Client: Which surface of the target does this binder cover? The target is a DUF4435 domain-containing protein from Brachyspira, and the binder is a 66-residue minibinder.

Target sequence: MEHKINPMAKKVLLVEGNDERDLCSLLISKKLGLQFIVGKYDKSFIEDNNTIHIIPINEVDNKKNINSFIKTSNYNNIEKLAIVVDAENNAKKRFNIFDDIIKCEYDQNQNIYYYDDKGLFLTTKTDDKTSGCLEDLIEKIILENDKDLYNNCIDSLFKCANNYIDQGNNEAHILKAKILAFISVRCKKRNTIGGLFQECGNYLESNILDELIIFLQTIFK

Starting binder sequence: MKILTSEELREILARFEDVDKDDVDFFVEVLSNGGRVDADLLWGLVDDDDQAEFDRLVEERLEENA

The predicted pose of the binder on its target:
Amino acid sequence: MEHKINPMAKKVLLVEGNDERDLCSLLISKKLGLQFIVGKYDKSFIEDNNTIHIIPINEVDNKKNINSFIKTSNYNNIEKLAIVVDAENNAKKRFNIFDDIIKCEYDQNQNIYYYDDKGLFLTTKTDDKTSGCLEDLIEKIILENDKDLYNNCIDSLFKCANNYIDQGNNEAHILKAKILAFISVRCKKRNTIGGLFQECGNYLESNILDELIIFLQTIFK
Amino acid sequence: MKILTSEELREILARFEDVDKDDVDFFVEVLSNGGRVDADLLWGLVDDDDQAEFDRLVEERLEENA
């Protein structure tokens, strides 16, 4: 027997992937003191008025799939909806995927949008609102807290390796690899971004996360 | 509410080959209150085909603990 129809989420956080799921779950629980549940995209939700369902979108964050999500009966029951996704190399293109939910006009100087009880956070570089990803923020946080290990050991390793393996210049892929290498050296138990923030809890205190924390608080508070 | 200990949930979730053990360790710790976790908060970690078995194992453990 499939899940019963009537358990439906009232509060939903859609995130880019598992790394955003992990970070946002820590922000929601540790910084905001709110309860969350690990959810799945396009599944029957267990109804809970106070619990935030965190759902990684993964490979289904395109206009067609978002339009399908809007047509589900679960969507009509959502009272608070937050969306946290990467700007990638074209924030406007990413914004437009969600413009049937967030009925705002795109502004290249703005990465946070509110519409009714819904919001969109485009993860951008700190100095460029038109591009970026979560890893850009994480690299900045690492540099604030452990810059000697990162600059002298990790970044130098990748510069050296690039002399031998030139697979083209995919900055986002290389950045992700550097962060994972850093985590492998810095963390004892888990080689994930979630694990990094668990073992290095002081990283959650970085003011680089302030805009995301305020965004989540504004929607779910 | 289906309250189990962190260790009980790790044991149950370890039975599922498609469940990432790093995710289990992460979420069991994040969602823990005094070493106890509501198993309903974790069912999204389990593949769709395995969710009925997860629910069964949770209920079985709850009955053993009662």

Consultant: It covers a helix bearing target R21, D22 and L26, a hydrophobic strand running through F36, I37 and V38, the loop after that strand, and a patch around R190, G194 and Q198. Every structure and outcome here is a computed prediction, with no laboratory measurement behind it. Each variant is compared with the incumbent, the best design so far.

Client: Binder L41, in helix 3, rests against target I37 and forms a backbone hydrogen bond with V38. What does L41I do?

Consultant: It underperforms the starting design in silico by a wide margin. Isoleucine keeps those contacts, so they don't explain the drop. Elsewhere, binder F26 loses its backbone hydrogen bond to target Q198, which may mean that branching close to the backbone shifts the binder's fit.

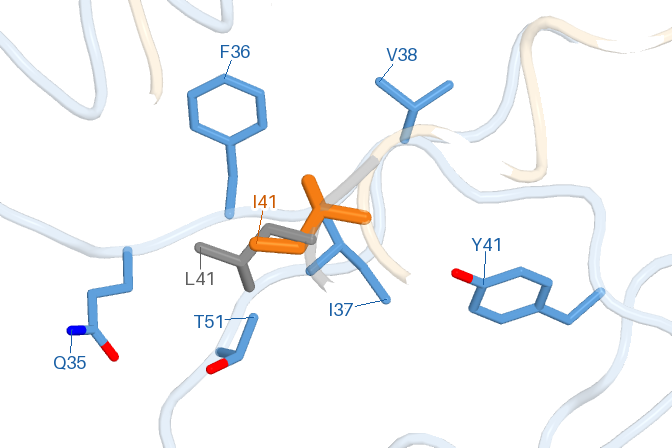
Binder mutation L41I near target Q35 to V38, with the old side chain gray, the new one orange and target residues blue. In every panel, a dashed line is a polar contact in that particular model; only those that persist from model to model count as bonds in the text.

Client: Binder D23, in helix 2, forms a salt bridge with target R21 but sits near the like charge of target D22. How does D23S fare?

Consultant: This variant underperforms. Serine hydrogen-bonds to R21, and binder D22 gains contact with target T192. The salt bridge is probably worth more than relief from the nearby repulsion.

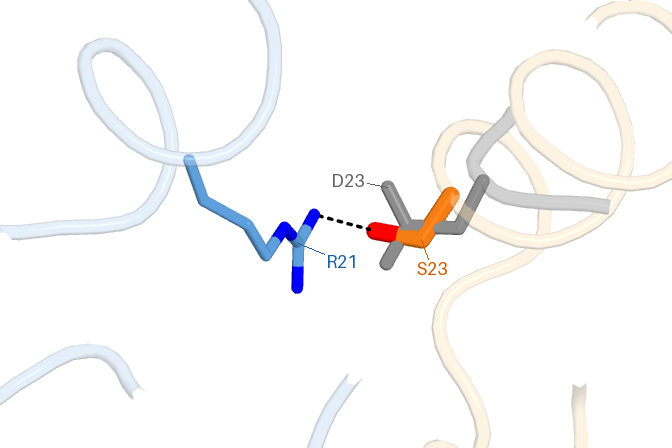
Binder mutation D23S beside target R21.

Client: And D23Q, which offers target R21 a longer, neutral side chain in place of the aspartate?

Consultant: It falls far behind in silico. The binder can no longer be placed reliably, so there are no new contacts to interpret. Losing the charge may contribute.

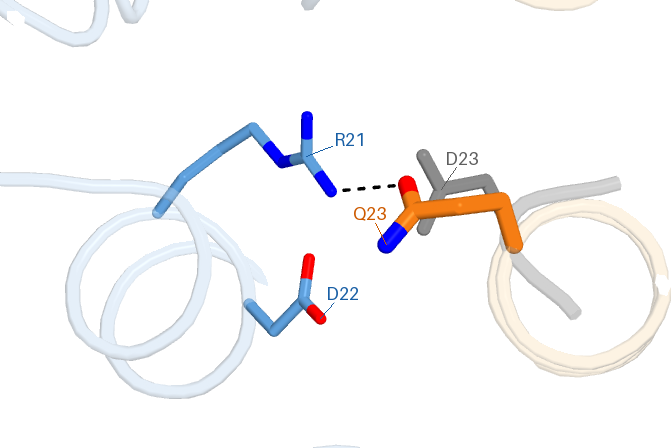
Binder mutation D23Q with target R21 and D22.

Client: Back at binder L41, against target I37 and V38, what about the polar replacement L41N?

Consultant: It underperforms, though less severely than L41I. Asparagine also preserves the I37 contact and the backbone bond to V38, which leaves the preference for leucine unexplained.

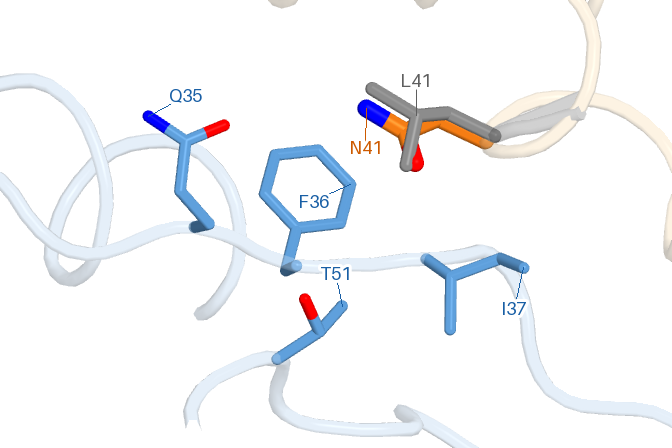
Binder mutation L41N near target Q35, F36 and I37.

Client: Binder L31, in helix 2, lies against target F36. What happens with L31Q?

Consultant: It outperforms the starting design in silico and becomes the incumbent. Glutamine still lies against F36 and adds a hydrogen bond to its backbone. An exposed strand edge offers polar groups that leucine cannot satisfy, which plausibly explains the gain. Meanwhile, binder L41 loses its contacts with target I37 and V38, and binder D23 is no longer close to target D22.

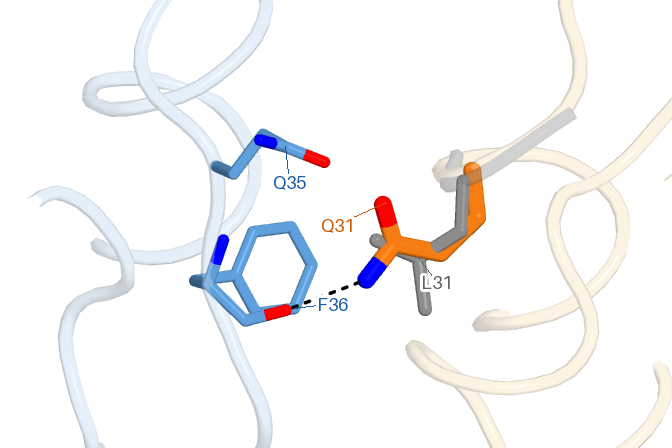
Binder mutation L31Q beside target Q35 and F36.

Client: With Q31 in place, binder E29 forms a salt bridge with target K189, binder W43 meets target S44 and F45, and binder D55 has no consistent partner. What do E29G, W43R and D55E do together?

Consultant: The combination outperforms the incumbent, and all three mutations are carried forward. G29 only grazes target Q198, R43 keeps contact with F45, and E55, in helix 4, still lacks a partner. Binder D23 is again near target D22. Arginine may suit a partly exposed site better than tryptophan, but the contacts give no clear explanation, and no single mutation can take the credit.

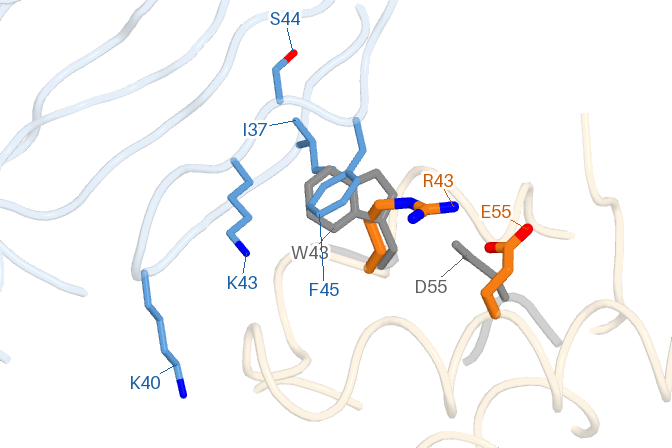
Binder mutations W43R and D55E, with target residues including K43, S44 and F45.

Client: Binder V30, in helix 2, nestles against target L26 and F36. How does the larger side chain of V30L do?

Consultant: It underperforms heavily. Leucine keeps those partners and reaches target S25, while binder L41 loses the contact it now has with target Q35. The space probably fits valine closely, so extra bulk may displace other parts of the binder.

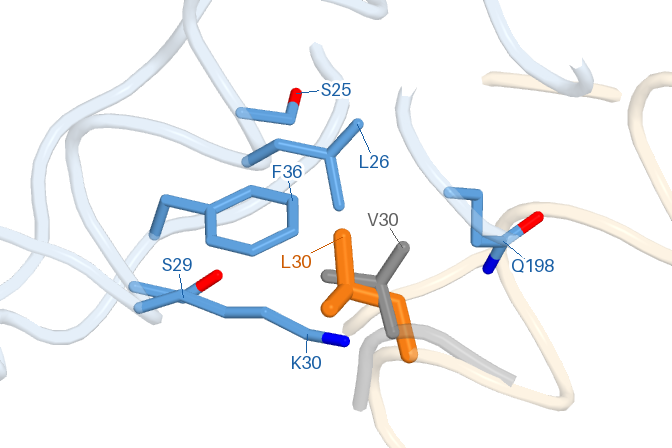
Binder mutation V30L among target S25, L26 and F36.

Client: Binder F27 sits against target R21, F36 and V38, binder L45 brushes V38, and binder Q51 meets target F45. What comes of F27E, L45N and Q51Y?

Consultant: A large loss in silico, with no dependable placement of the binder. Putting a carboxylate into the largely hydrophobic site of F27 is a plausible cause, although this variant cannot separate the three mutations.

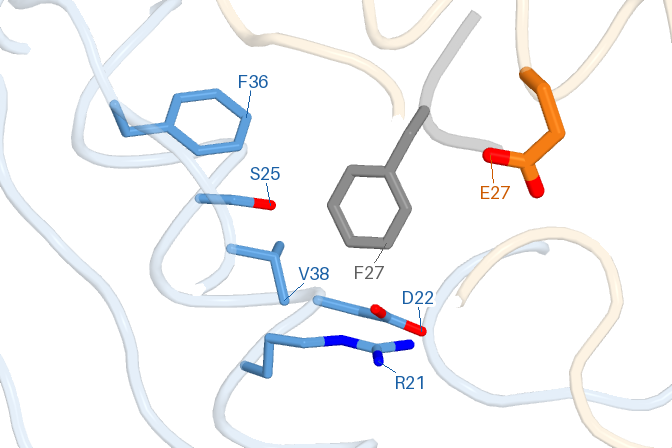
Binder mutation F27E with target R21, D22, F36 and V38.

Client: What if D23H puts histidine where the binder's aspartate pairs with target R21?

Consultant: The variant underperforms the incumbent. Histidine hydrogen-bonds to R21, as serine does, but carries no negative charge. Taken with D23S and D23Q, this suggests that a neutral polar group is a poor substitute for the ion pair.

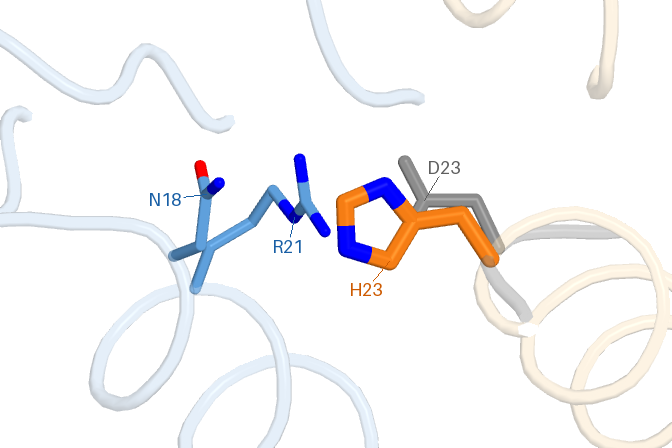
Binder mutation D23H near target N18 and R21.

Client: Consider D18W, D23W and R43W. Binder D18 is a loop residue without a regular partner, D23 pairs with target R21, and R43 leans on target F45.

Consultant: Together they underperform by a long way, and the binder's position becomes uncertain. Losing the D23 salt bridge fits the earlier results, but the other tryptophans may also contribute.

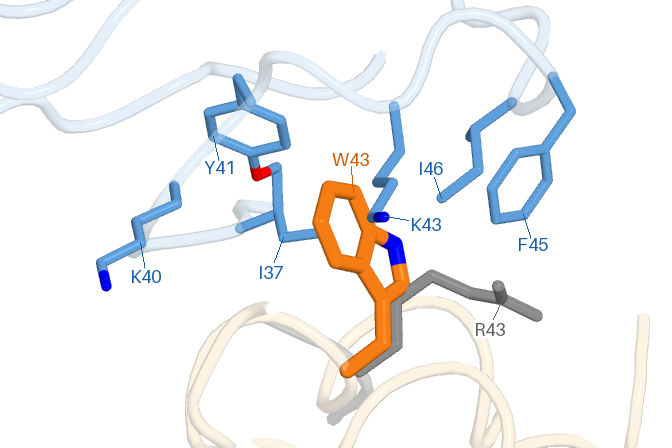
Binder mutation R43W near target I37, F45 and I46.

Client: F27A, on its own, removes the binder's ring from target R21, F36 and V38. What is the result?

Consultant: It greatly underperforms in silico. Alanine makes no lasting contact with the target. Binder F26 picks up target S25, and binder D23 is no longer near target D22, but neither change compensates. The ring probably fills a hydrophobic hollow that a methyl group leaves empty.

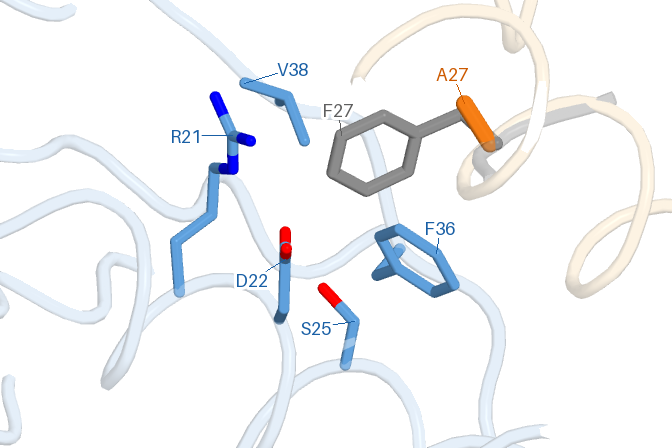
Binder mutation F27A with target R21, F36 and V38.

Client: And F27D, placing an acid where that ring meets target R21, F36 and V38?

Consultant: This also trails the incumbent badly. Aspartate ends up near the like charge of target D22 and forms no salt bridge with R21. The changes elsewhere match those of F27A. Lost packing is the likely shared cause, with repulsion a possible extra cost.

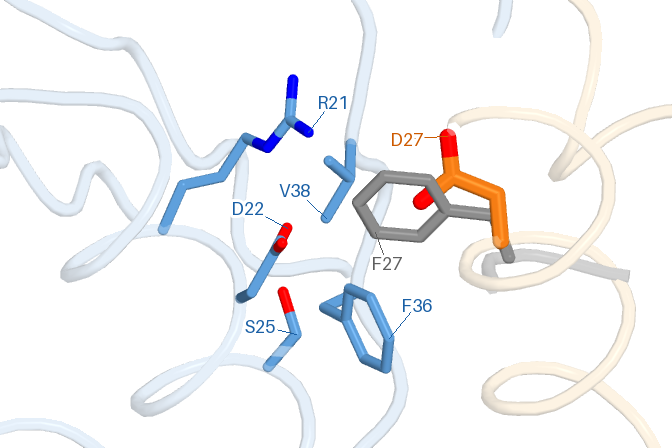
Binder mutation F27D with target R21, D22, F36 and V38.

Client: How about D25N, F26M and F27M? Binder D25 skims target Q198. Binder F26 lies against target D22, L26, G194 and Q198, with a backbone hydrogen bond to Q198, and F27 occupies its usual site.

Consultant: The set underperforms, though less than F27A or F27D. The methionines retain the rings' partners, M27 adds target D22, and N25 lightly contacts target R190 and Q198. Binder D48 loses target K43, and binder D23 is no longer close to target D22. Flexible hydrophobic chains may partly replace the rings, but the individual effects are unresolved.

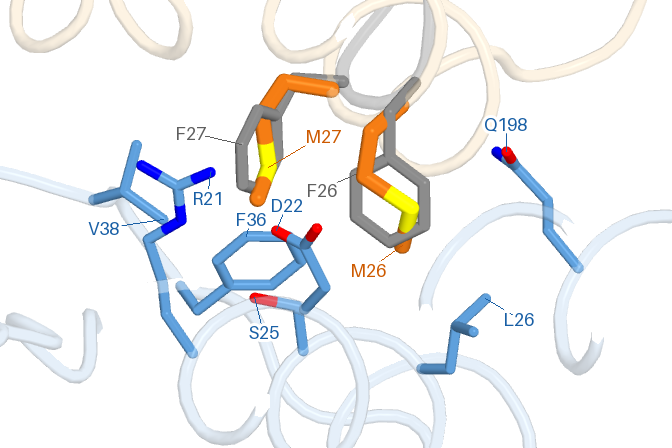
Binder mutations F26M and F27M among target D22, L26, F36, V38 and Q198.

Client: The binder's own D22, in helix 2, makes only glancing contact with target T192. What does D22E change?

Consultant: It comes out about level in silico, so the incumbent stays. The longer glutamate forms a salt bridge with target R190 and rests against T192, hydrogen-bonding to it. Those gains may be offset by the cost of shedding water and ordering a flexible side chain.

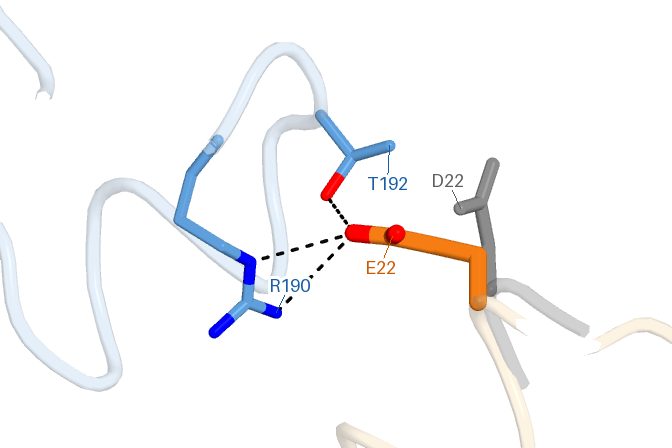
Binder mutation D22E beside target R190 and T192.

Client: What about F27N, a neutral amide in place of the binder's ring against target R21, F36 and V38?

Consultant: It underperforms sharply. Asparagine scarcely reaches F36 and V38. Since alanine, aspartate and asparagine all do so poorly, the common problem appears to be missing hydrophobic bulk, whatever the charge.

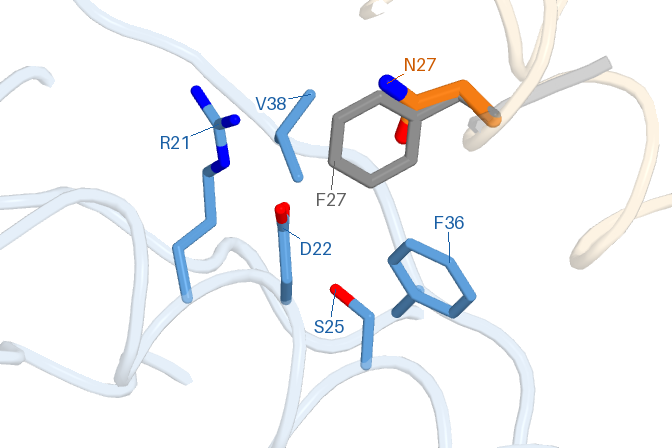
Binder mutation F27N with target R21, F36 and V38.

Client: Binder D22, D25 and G44 lightly touch target T192, Q198 and V38, respectively. How do D22E, D25E and G44D fare together?

Consultant: They underperform the incumbent. E22 again engages target R190 and T192. E25 contacts R190 but approaches the negative charge of target E199, D44 meets target G39, and binder F26 gains target S25. Because D22E alone is neutral, the cost probably comes from repulsion at E25, the new side chain at position 44, or both.

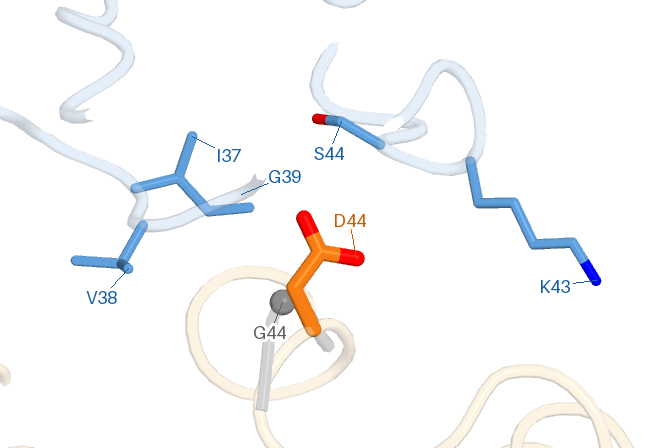
Binder mutation G44D near target I37, V38 and G39.

Client: Binder L45, in helix 3, just brushes target V38. What does L45V do?

Consultant: The two designs are roughly tied in silico, and leucine stays. Valine makes similarly faint contact with V38, while binder F26 gains target S25. This position seems peripheral enough to accept a smaller hydrophobic residue.

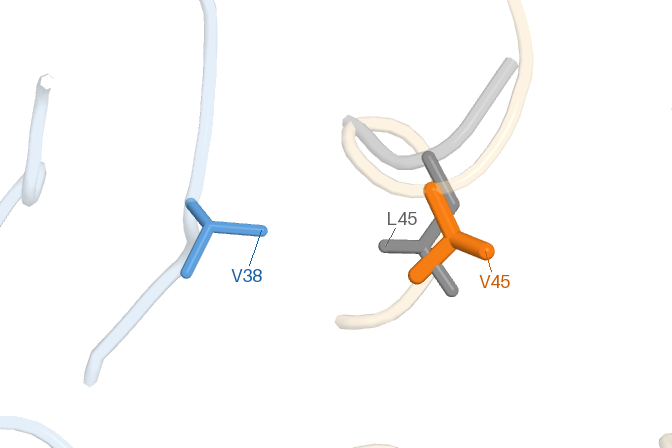
Binder mutation L45V beside target V38.

Client: Which design is best overall?

Consultant: The one carrying L31Q together with E29G, W43R and D55E. It far outperforms the starting design in silico, and its interface is predicted with confidence, though whether it really binds is unknown.

Final binder sequence: MKILTSEELREILARFEDVDKDDVDFFVGVQSNGGRVDADLLRGLVDDDDQAEFERLVEERLEENA

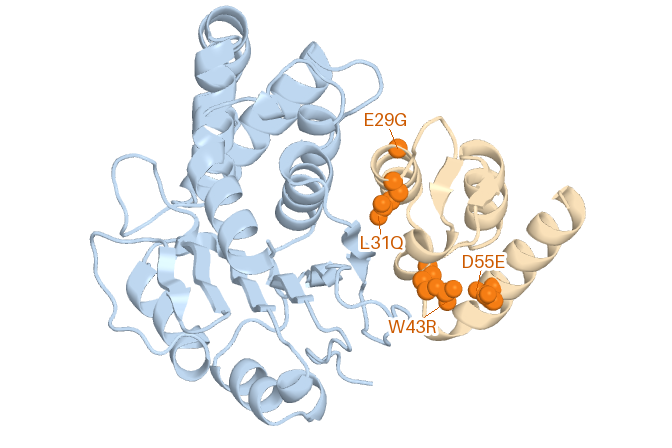
The whole final complex, with the target pale blue, the binder pale orange and the side chains that differ from the start as orange spheres.

Client: So what does this target want from a binder?

Consultant: The predictions favor an interface carried by binder helix 2. Position 27 needs a large hydrophobic side chain against target R21, F36 and V38, with phenylalanine the best of those tried. Binder F26 covers target L26, G194 and Q198, though no variant changes it alone. A compact valine suits position 30, aspartate at 23 pairs with target R21, and glutamine at 31 bonds to the backbone of target F36.

Around that core, binder L41 meets target Q35, binder R43 and Q51 meet target F45, and binder D48 meets target K43. Binder positions 22 and 45 tolerate conservative changes, but even a new salt bridge from 22 brings no predicted gain.

The predictions argue against small or polar residues at binder position 27, losing the charge at 23, enlarging 30 to leucine, and isoleucine or asparagine at 41. More tentatively, they disfavor combining a longer acid at 25 with a new one at 44.